# Reading a minibinder interface on a LuxR family regulator

The target is a LuxR family transcriptional regulator from Janibacter, and the sequence shown may be just one domain of it. The site is a largely helical surface bordered by loops and strands. The binder is a helical minibinder of 93 residues.

Target: MRDQPIRVLLVDDDPLVRSGVRLMLEASADLLVVGDVGSGEEAVPAVQAHRPDVVLMDYRMGELNGIQAIAELRRLDRPPRVVLLTTFDLGDLPLQAVRAGADGFLLKTAGPDEIAQAVRDAAAGHAPMSPASARHVLTHVRSDVADGRRAEAVQRVEVLSDREREVCVLMARGATTASAAAELFVSESTVKTHLRSAEAKLRVGSRAELAILVDRAGLV

Starting binder: SFREEAEEFFAEFFAEFKEYKDKGKKLTAEDIEKKYNIYMKRMEEFDPETRREYILFLLNFLIVLLQDFGKDDPELDDAFRKPIKELMRELRQ

Computed backbone of the complex, before any changes:
Amino acid sequence: MRDQPIRVLLVDDDPLVRSGVRLMLEASADLLVVGDVGSGEEAVPAVQAHRPDVVLMDYRMGELNGIQAIAELRRLDRPPRVVLLTTFDLGDLPLQAVRAGADGFLLKTAGPDEIAQAVRDAAAGHAPMSPASARHVLTHVRSDVADGRRAEAVQRVEVLSDREREVCVLMARGATTASAAAELFVSESTVKTHLRSAEAKLRVGSRAELAILVDRAGLV
Amino acid sequence: SFREEAEEFFAEFFAEFKEYKDKGKKLTAEDIEKKYNIYMKRMEEFDPETRREYILFLLNFLIVLLQDFGKDDPELDDAFRKPIKELMRELRQ
């Protein structure tokens, strides 16, 4: 048990919510809310002013300022631990928070005692998660890995010219260079030139790799 | 135990409100008042220590509902904020 209370900073845009969460946390004698702020933009100055052990980031669906704030806090010389609270499963938000450097993620539905325990675990250097919260995070991580491959593929094919894209789509559908040339009304030499340029831009070494990437991007 | 019972009770209630959100059913201020009254009546059954713990769980629950359902509906916003303020006053005593 620590000789001093764990110092907590609250971040949430609703003053009533901040007051309520303060009351919930300070029902535990080992926790002290040393400050609260209404936005992610205020979080860095408040951390520097109050030097909390833990930042409890409470935000709702789609709050990008909260994700940016996590990333900014992680860049400090002695960053606080950051625990994200949210009310419901918000799709890929848990993965976005983990990518930004959150130290823990908890559904607020877990209740006040679990929230207090998450603060203690984060202060001790652990990654606080209940079994239910861990399942939600793992489910979204697995889904996002698959989605990330699609998003990466979509981004990669954006470097292709219109002609290179047309050639790649036909090749992924099984066309020969001769049949692609006929369909596009160009020489076979022109198709080969576009194909080589596309393969270089995409950093693929085979037609099979090209076809996989084109399919993953949703072009076929 | 009381803690397990309370946690299970609120988990079921959160699931019900998530279903309202997912199915597009309209949550009304009357729905909130009815459920709040049920919870307040249940608190009368508890000793003071247990009652304080129940107030903390109910406070957390109402904050979650305010954040999920009150944003674009002033009537719901008011319906959640009033009991939140009442519970906070009770905790500060």

Every structure and binding effect here is computed, and none is measured. Each step makes a few swaps in the binder and compares the variant with the reference, the best design so far.

## Step 1: F14Y + K18M + D68E

Binder F14 rests on target F88 and T109, K18 has no steady contact, and D68 hydrogen-bonds to target T87 while touching F88. What follows from adding a hydroxyl, removing a charge and lengthening an acid?

Result: The set is predicted to be neutral, and the reference stays. Y14 and E68 both keep target F88 but lose T109 and T87 respectively, while M18 makes no lasting contact. Those lost contacts may matter little, or their cost may be offset.

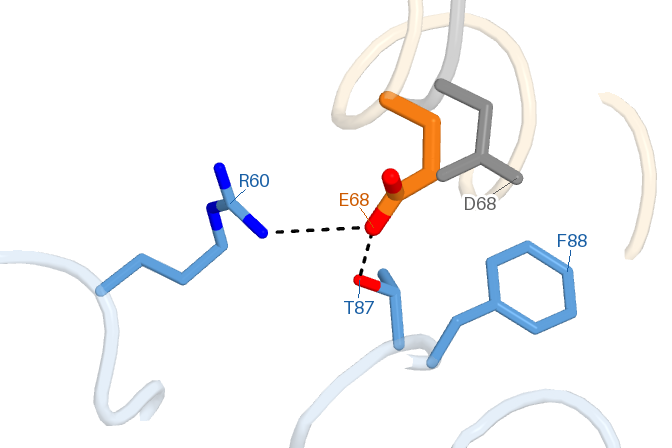
D68E near target R60, T87 and F88, with the old side chain gray, the new one orange and target residues blue. These views use one predicted model apiece and draw its polar contacts as dashes; the text follows the consensus of the predictions, so the two can differ.

## Step 2: I63V + R81F + K85A

Binder I63 in helix 3 packs against target V17 and G20. In helix 4, R81 forms a salt bridge with target D14, and both R81 and K85 lean on target L16. How do two smaller side chains and an aromatic ring fare?

Result: The variant ranks far worse, with no reliable pose. Phenylalanine cannot replace the salt bridge, and valine and alanine offer less packing surface, so any of the three could contribute.

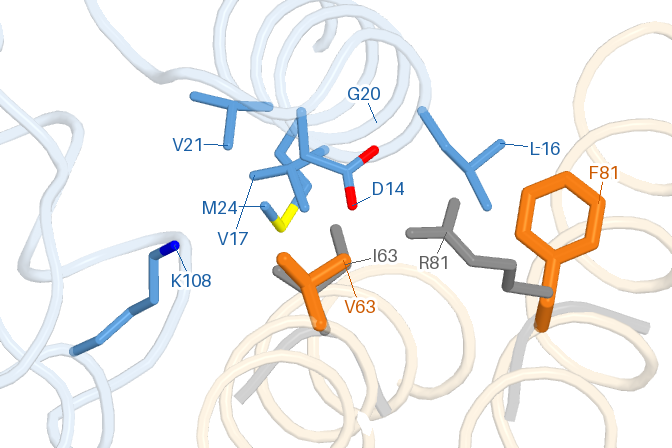
I63V and R81F, overlaid on the earlier pose, near target D14, L16, V17 and G20.

## Step 3: R3Q + R52K + D68E

Binder R3 forms a salt bridge with target D113, R52 has no steady contact, and D68 touches target T87 and F88. What happens when both arginines go and the acid grows?

Result: Predicted affinity is higher, and this becomes the reference. Q3 hydrogen-bonds to the backbone of target A110, E68 bonds to and packs against target T87, and K52 stays uninvolved. The D113 salt bridge appears dispensable, but no single swap can take the credit.

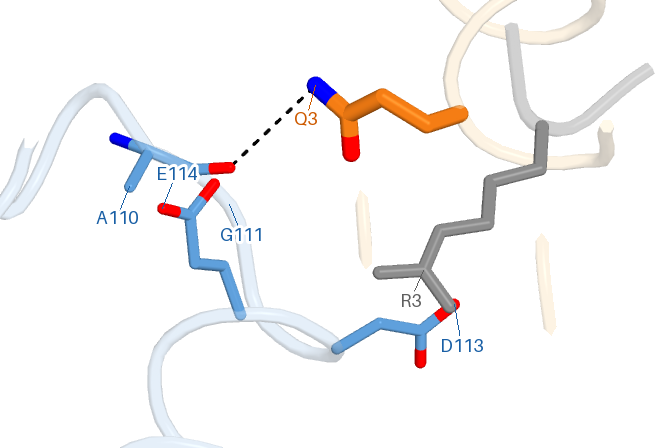
R3Q beside target A110, G111, D113 and E114.

## Step 4: N60Y + M88R + R92H

Binder N60 touches target M24, G111 and P112 and hydrogen-bonds to the backbone of K108. Binder M88 lies across target L16, S19, G20 and L23, and R92 also meets L23. What do two rings and a relocated arginine do here?

Result: The swaps are predicted to be strongly deleterious, and the pose becomes uncertain. Tyrosine may be too bulky for the asparagine's place, while arginine brings charge to a mostly nonpolar patch.

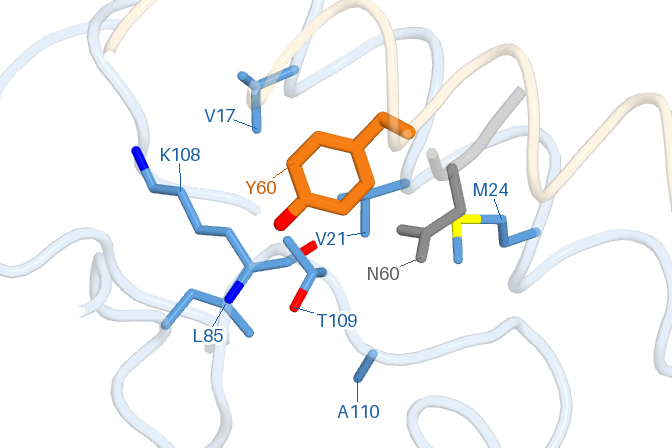
N60Y among target V21, M24, K108 and T109.

## Step 5: F14Y + F57H

In this reference, binder F14 has no steady contact and F57 only grazes target P112. What does making both rings more polar do?

Result: The variant is predicted to bind more tightly and takes over as the reference. H57 packs against target P112, while Y14 has no steady contact. The smaller ring may fit the proline better, an inference supported by F14Y having been part of a neutral set in step 1, though F57H is never tested alone.

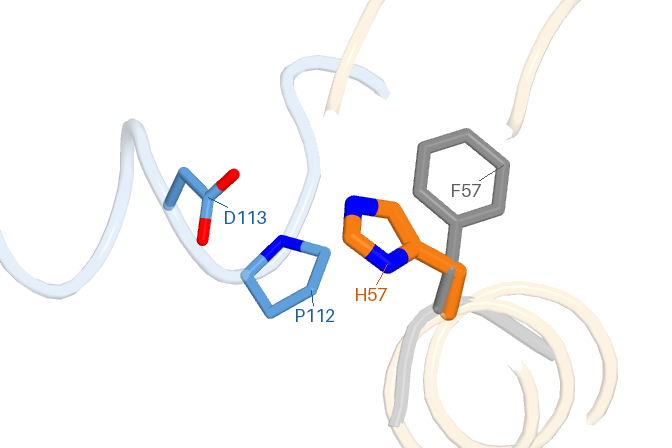
F57H beside target P112 and D113.

## Step 6: K21I + K71D + R81W

Binder K21 rests on target F88, K71 sits in a loop without steady contact, and R81 pairs with target D14 and touches L16. How does replacing three positive side chains play out?

Result: Predicted affinity is much lower, and no dependable pose emerges. As in step 2, an aromatic ring displaces the partner of target D14. That repetition points to the salt bridge, although other swaps accompany it both times.

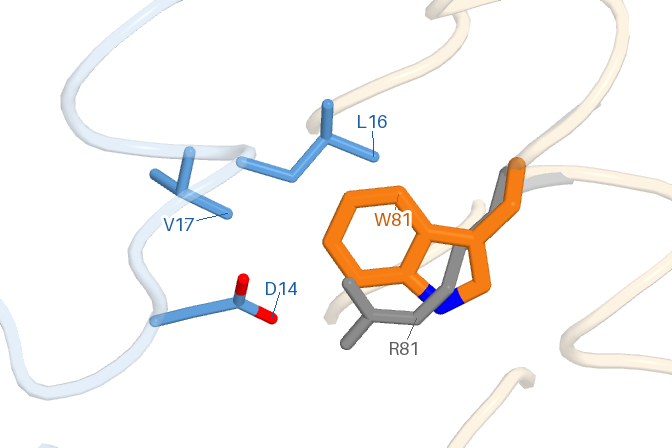
R81W, overlaid on the earlier pose, near target D14, L16 and V17.

## Step 7: L66Q + E68K + M88L

Binder L66 brushes target D14 and V17, E68 packs against target F88, and M88 covers target L16, S19, G20 and L23. What comes of an amide, a charge reversal and a branched hydrophobe?

Result: This ranks far worse and cannot be placed with confidence. Leucine may not follow the surface as flexible methionine does, but the charge reversal or the loss of L66 could also be responsible.

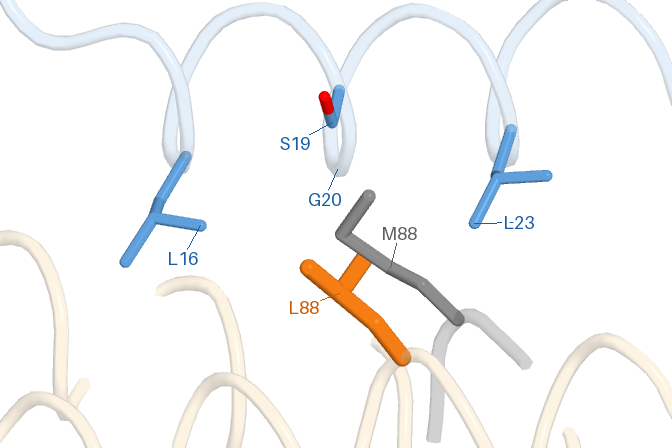
M88L against target L16, S19, G20 and L23.

## Step 8: Q3N + I32T + I55L

Binder Q3 hydrogen-bonds to the backbone of target A110, while I32 and I55 have no steady contact. Does a shorter amide, with two swaps off the interface, shift the ranking?

Result: Predicted affinity is about the same, so the reference holds. N3 bonds to target D113 instead, and T32 and L55 remain uninvolved. One peripheral hydrogen bond seems able to stand in for another.

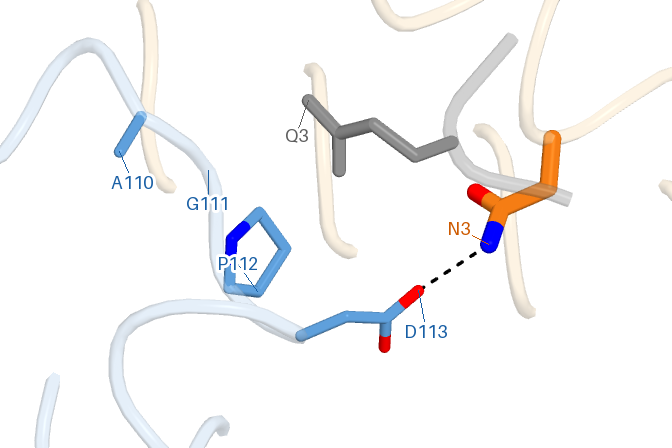
Q3N near target A110, G111, P112 and D113.

## Step 9: K35I + L87T

Neither binder K35 in helix 2 nor binder L87 in helix 4 steadily touches the target. What if one becomes hydrophobic and the other polar?

Result: The pair is predicted to be neutral and is not kept. Neither new residue engages the target. Binder Q67 loses its packing on target V17, and binder L91 on target L23, apparently at little cost.

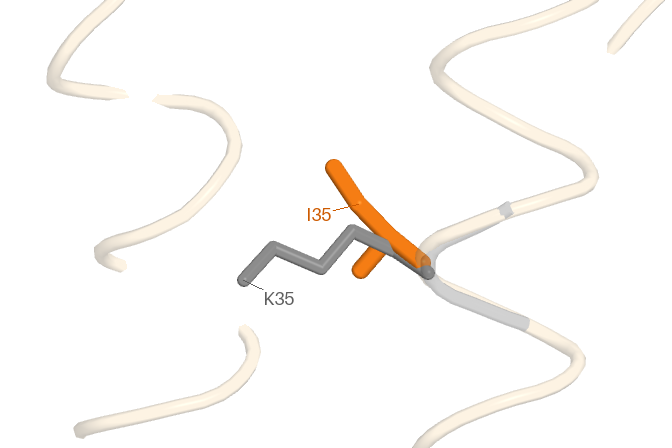
K35I, with no target residue close enough to draw.

## Step 10: K41S + P83F + E90L

Binder K41 in helix 2, and P83 and E90 in helix 4, all lack steady target contacts. What is the effect of removing two charges and a proline?

Result: The variant ranks better and is the new reference. None of the new residues makes a steady contact, so the interface does not explain the gain. Replacing proline might stabilize helix 4, but that remains a guess.

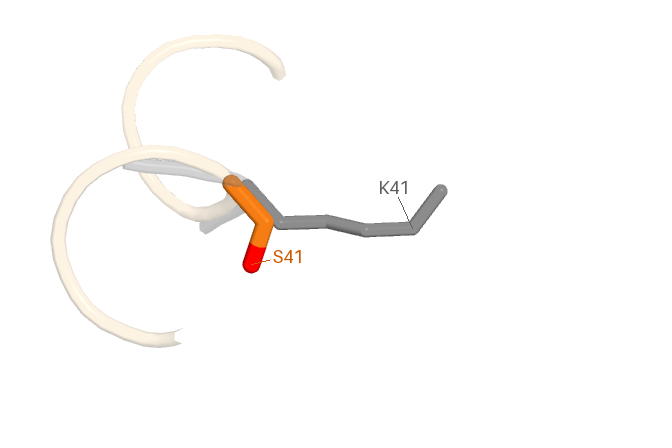
K41S, with no target residue within drawing range.

## Step 11: I84Q + K85R

Binder I84 and K85 both pack against target L16. How does that leucine take to glutamine and arginine as neighbors?

Result: The design is predicted to bind far more weakly, without a trustworthy pose. K85R preserves a long, positive side chain, so suspicion falls more on I84Q, which sets a polar amide against a hydrocarbon.

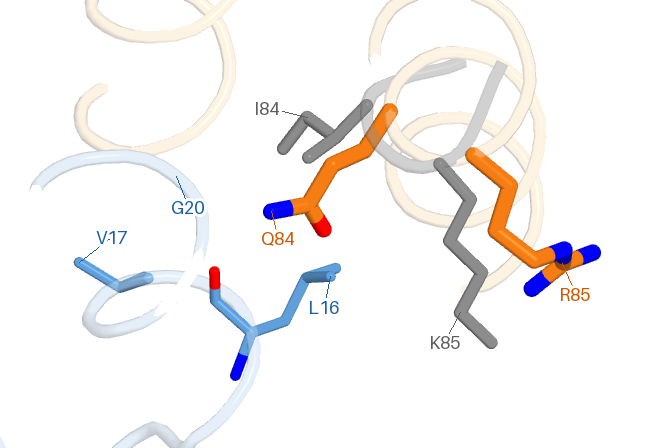
I84Q and K85R, overlaid on the earlier pose, near target L16, V17 and G20.

## Step 12: Q3L + L56E + M88G

Binder Q3 now only skims target D113. Binder L56 packs against target M24 and A27, and M88 against target L16, S19 and L23. What happens with leucine, glutamate and glycine in their places?

Result: The set is predicted to be strongly deleterious, leaving the pose unresolved. Glutamate puts charge against a nonpolar surface, while glycine removes a packing side chain and tends to loosen helices. Either could explain the loss.

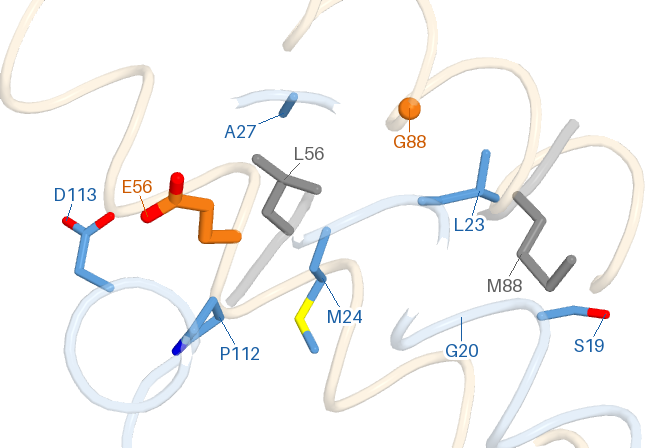
L56E and M88G near target S19, G20, L23, M24 and A27.

## Step 13: E7Y + K35I

Binder E7 in helix 1 lightly touches target A132 and R135, and K35 has no steady contact. What does trading both charges for uncharged bulk do?

Result: It ranks worse. Y7 only brushes target T109 and A110, and I35 stays uninvolved. Binder Q3 gains a hydrogen bond to target D113, but binder V64 and Q67 lose packing on target F88 and T87. Since K35I was tolerated in step 9, E7Y is the likelier cause, perhaps through a lost attraction to target R135.

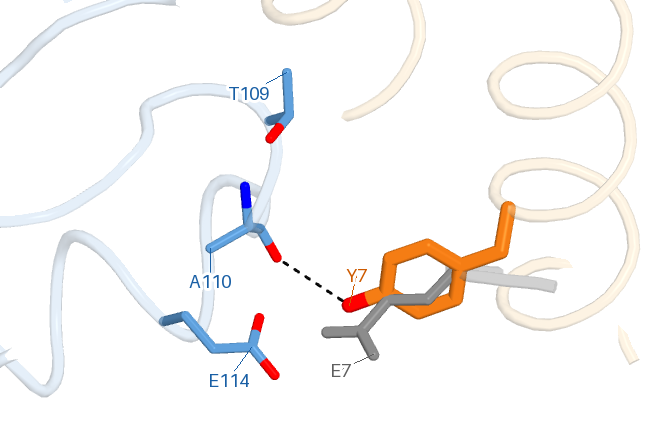
E7Y near target T109, A110 and E114.

## Step 14: K18R + L59V + M88H

Binder K18 rests on target F88, L59 on target G20, and M88 on target L16, S19 and L23. How do arginine, valine and histidine compare?

Result: Predicted affinity falls sharply. R18 and H88 keep their predecessors' partners, but V59 only grazes target G20 and M24, and binder V64 loses target F88. Valine may be too short to reach a glycine surface, and histidine may suit the leucines poorly despite touching them.

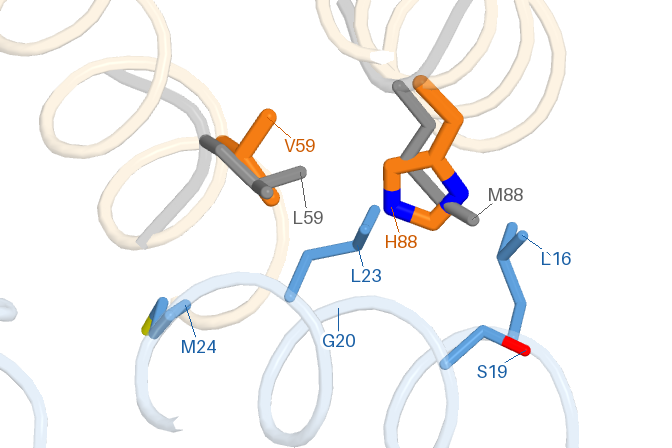
M88H and L59V along target L16, S19, G20, L23 and M24.

## Step 15: E7Y + I63Q + M88L

Binder E7 skims target A132 and R135, I63 packs against target V17 and G20, and M88 spans target L16, S19 and L23. What do tyrosine, glutamine and leucine make of these places?

Result: The variant ranks far worse. Y7 just reaches target A110, and L88 keeps target S19 and L23 but loses L16. Q63 retains its packing and adds a hydrogen bond to the backbone of target V17. That bond does not rescue the set, possibly because burying an amide is costly.

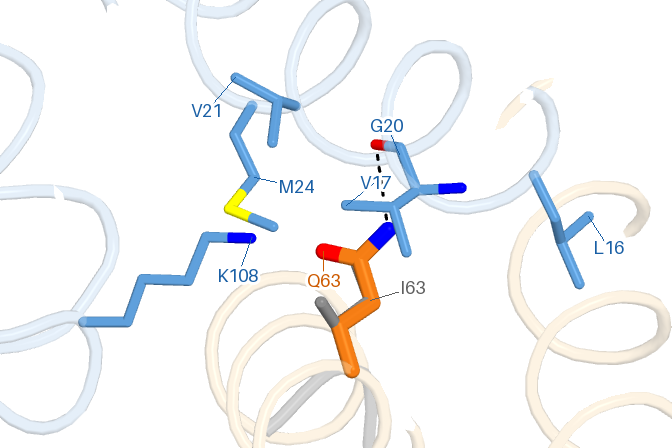
I63Q among target V17, G20, V21 and M24.

## Step 16: K18M + L62T + Q67E

Binder K18 touches target F88, and L62 has no steady contact. Binder Q67 hydrogen-bonds to target D12, D58 and K108 and packs against V17 and T87. What happens when this amide becomes an acid alongside the other swaps?

Result: Binding is predicted to be weaker, and the pose shifts. M18 and T62 have no steady contacts. E67 forms a salt bridge with target K108 but sits near the negative D12 and D58. Glutamine can donate hydrogen bonds to those aspartates, whereas charged glutamate cannot and probably repels them.

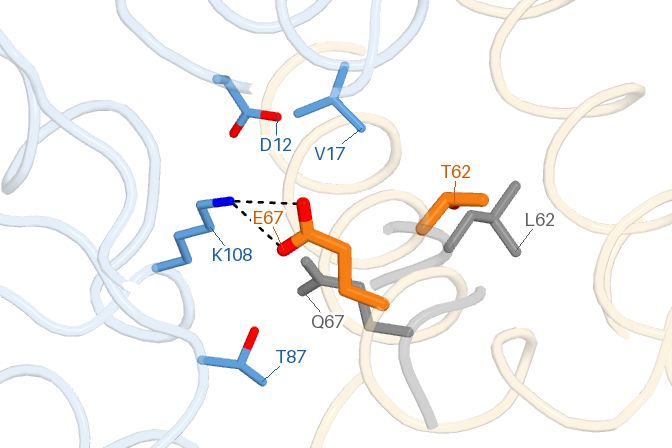
Q67E and L62T, shown with target D12, V17, T87 and K108.

## Step 17: E7Y + K85R

Binder E7 lightly contacts target A132 and R135, while K85 packs against target L16. How does tyrosine fare when paired with a lysine-to-arginine swap?

Result: The pair is predicted to be deleterious. Y7 merely brushes target A110, R85 keeps target L16, and binder Q3 gains a hydrogen bond to target D113. The pose survives with R85, which strengthens the case against I84Q in step 11.

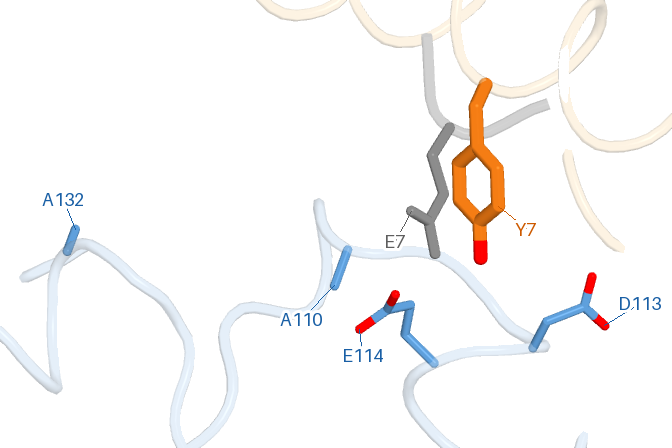
E7Y near target A110, D113, E114 and A132.

## Step 18: E7Y + K34R

Binder E7 has its faint contact with target A132 and R135, and K34 has no steady partner. What if the accompanying swap keeps its charge and lies off the interface?

Result: Predicted affinity is lower. Neither Y7 nor R34 steadily touches the target. Binder F10 replaces Y14 on target T109, and binder N60 and M88 pick up target G111 and G20. Every variant carrying E7Y ranks worse, suggesting that glutamate contributes more than its light contacts imply.

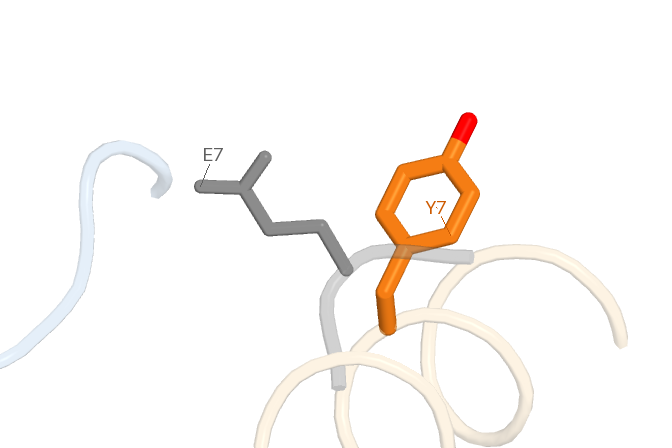
E7Y, with no target residue near enough to show.

## The resulting design and what the target wants

The best design comes from step 10 and carries R3Q + F14Y + K41S + R52K + F57H + D68E + P83F + E90L. It ranks far better than the start, with a confidently predicted interface.

Final binder: SFQEEAEEFFAEFYAEFKEYKDKGKKLTAEDIEKKYNIYMSRMEEFDPETRKEYILHLLNFLIVLLQEFGKDDPELDDAFRKFIKELMRLLRQ

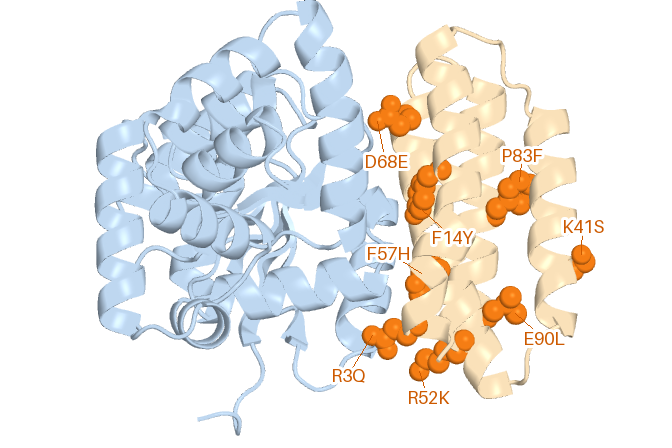
The final complex, with the target pale blue, the binder pale orange and side chains that differ from the start as orange spheres.

The predictions favor nonpolar packing from binder helices 3 and 4 along the target helix running from L16 to A27. Binder L56 covers target M24 and A27, L59 and I63 meet G20, I84 meets L16, and M88 spans L16, S19 and L23. Every set replacing one of these ranks far worse, although grouped swaps leave individual blame uncertain.

Around that packing, the predictions favor matched polar groups: binder N60 for the backbone of target K108, neutral Q67 for target D12, D58 and K108, and positive R81 for target D14. Binder H57 rests on target P112, V64 and E68 meet target T87 and F88, and Y14 and K18 also lie against F88. Position 3 accepts either amide.

The computed outcomes argue against shrinking or adding polarity to the nonpolar contacts, and against replacing M88 even with leucine. They also disfavor sets with an aromatic ring at binder position 7, 60 or 81, lysine at 68, or an acid at 67 facing the target's aspartates.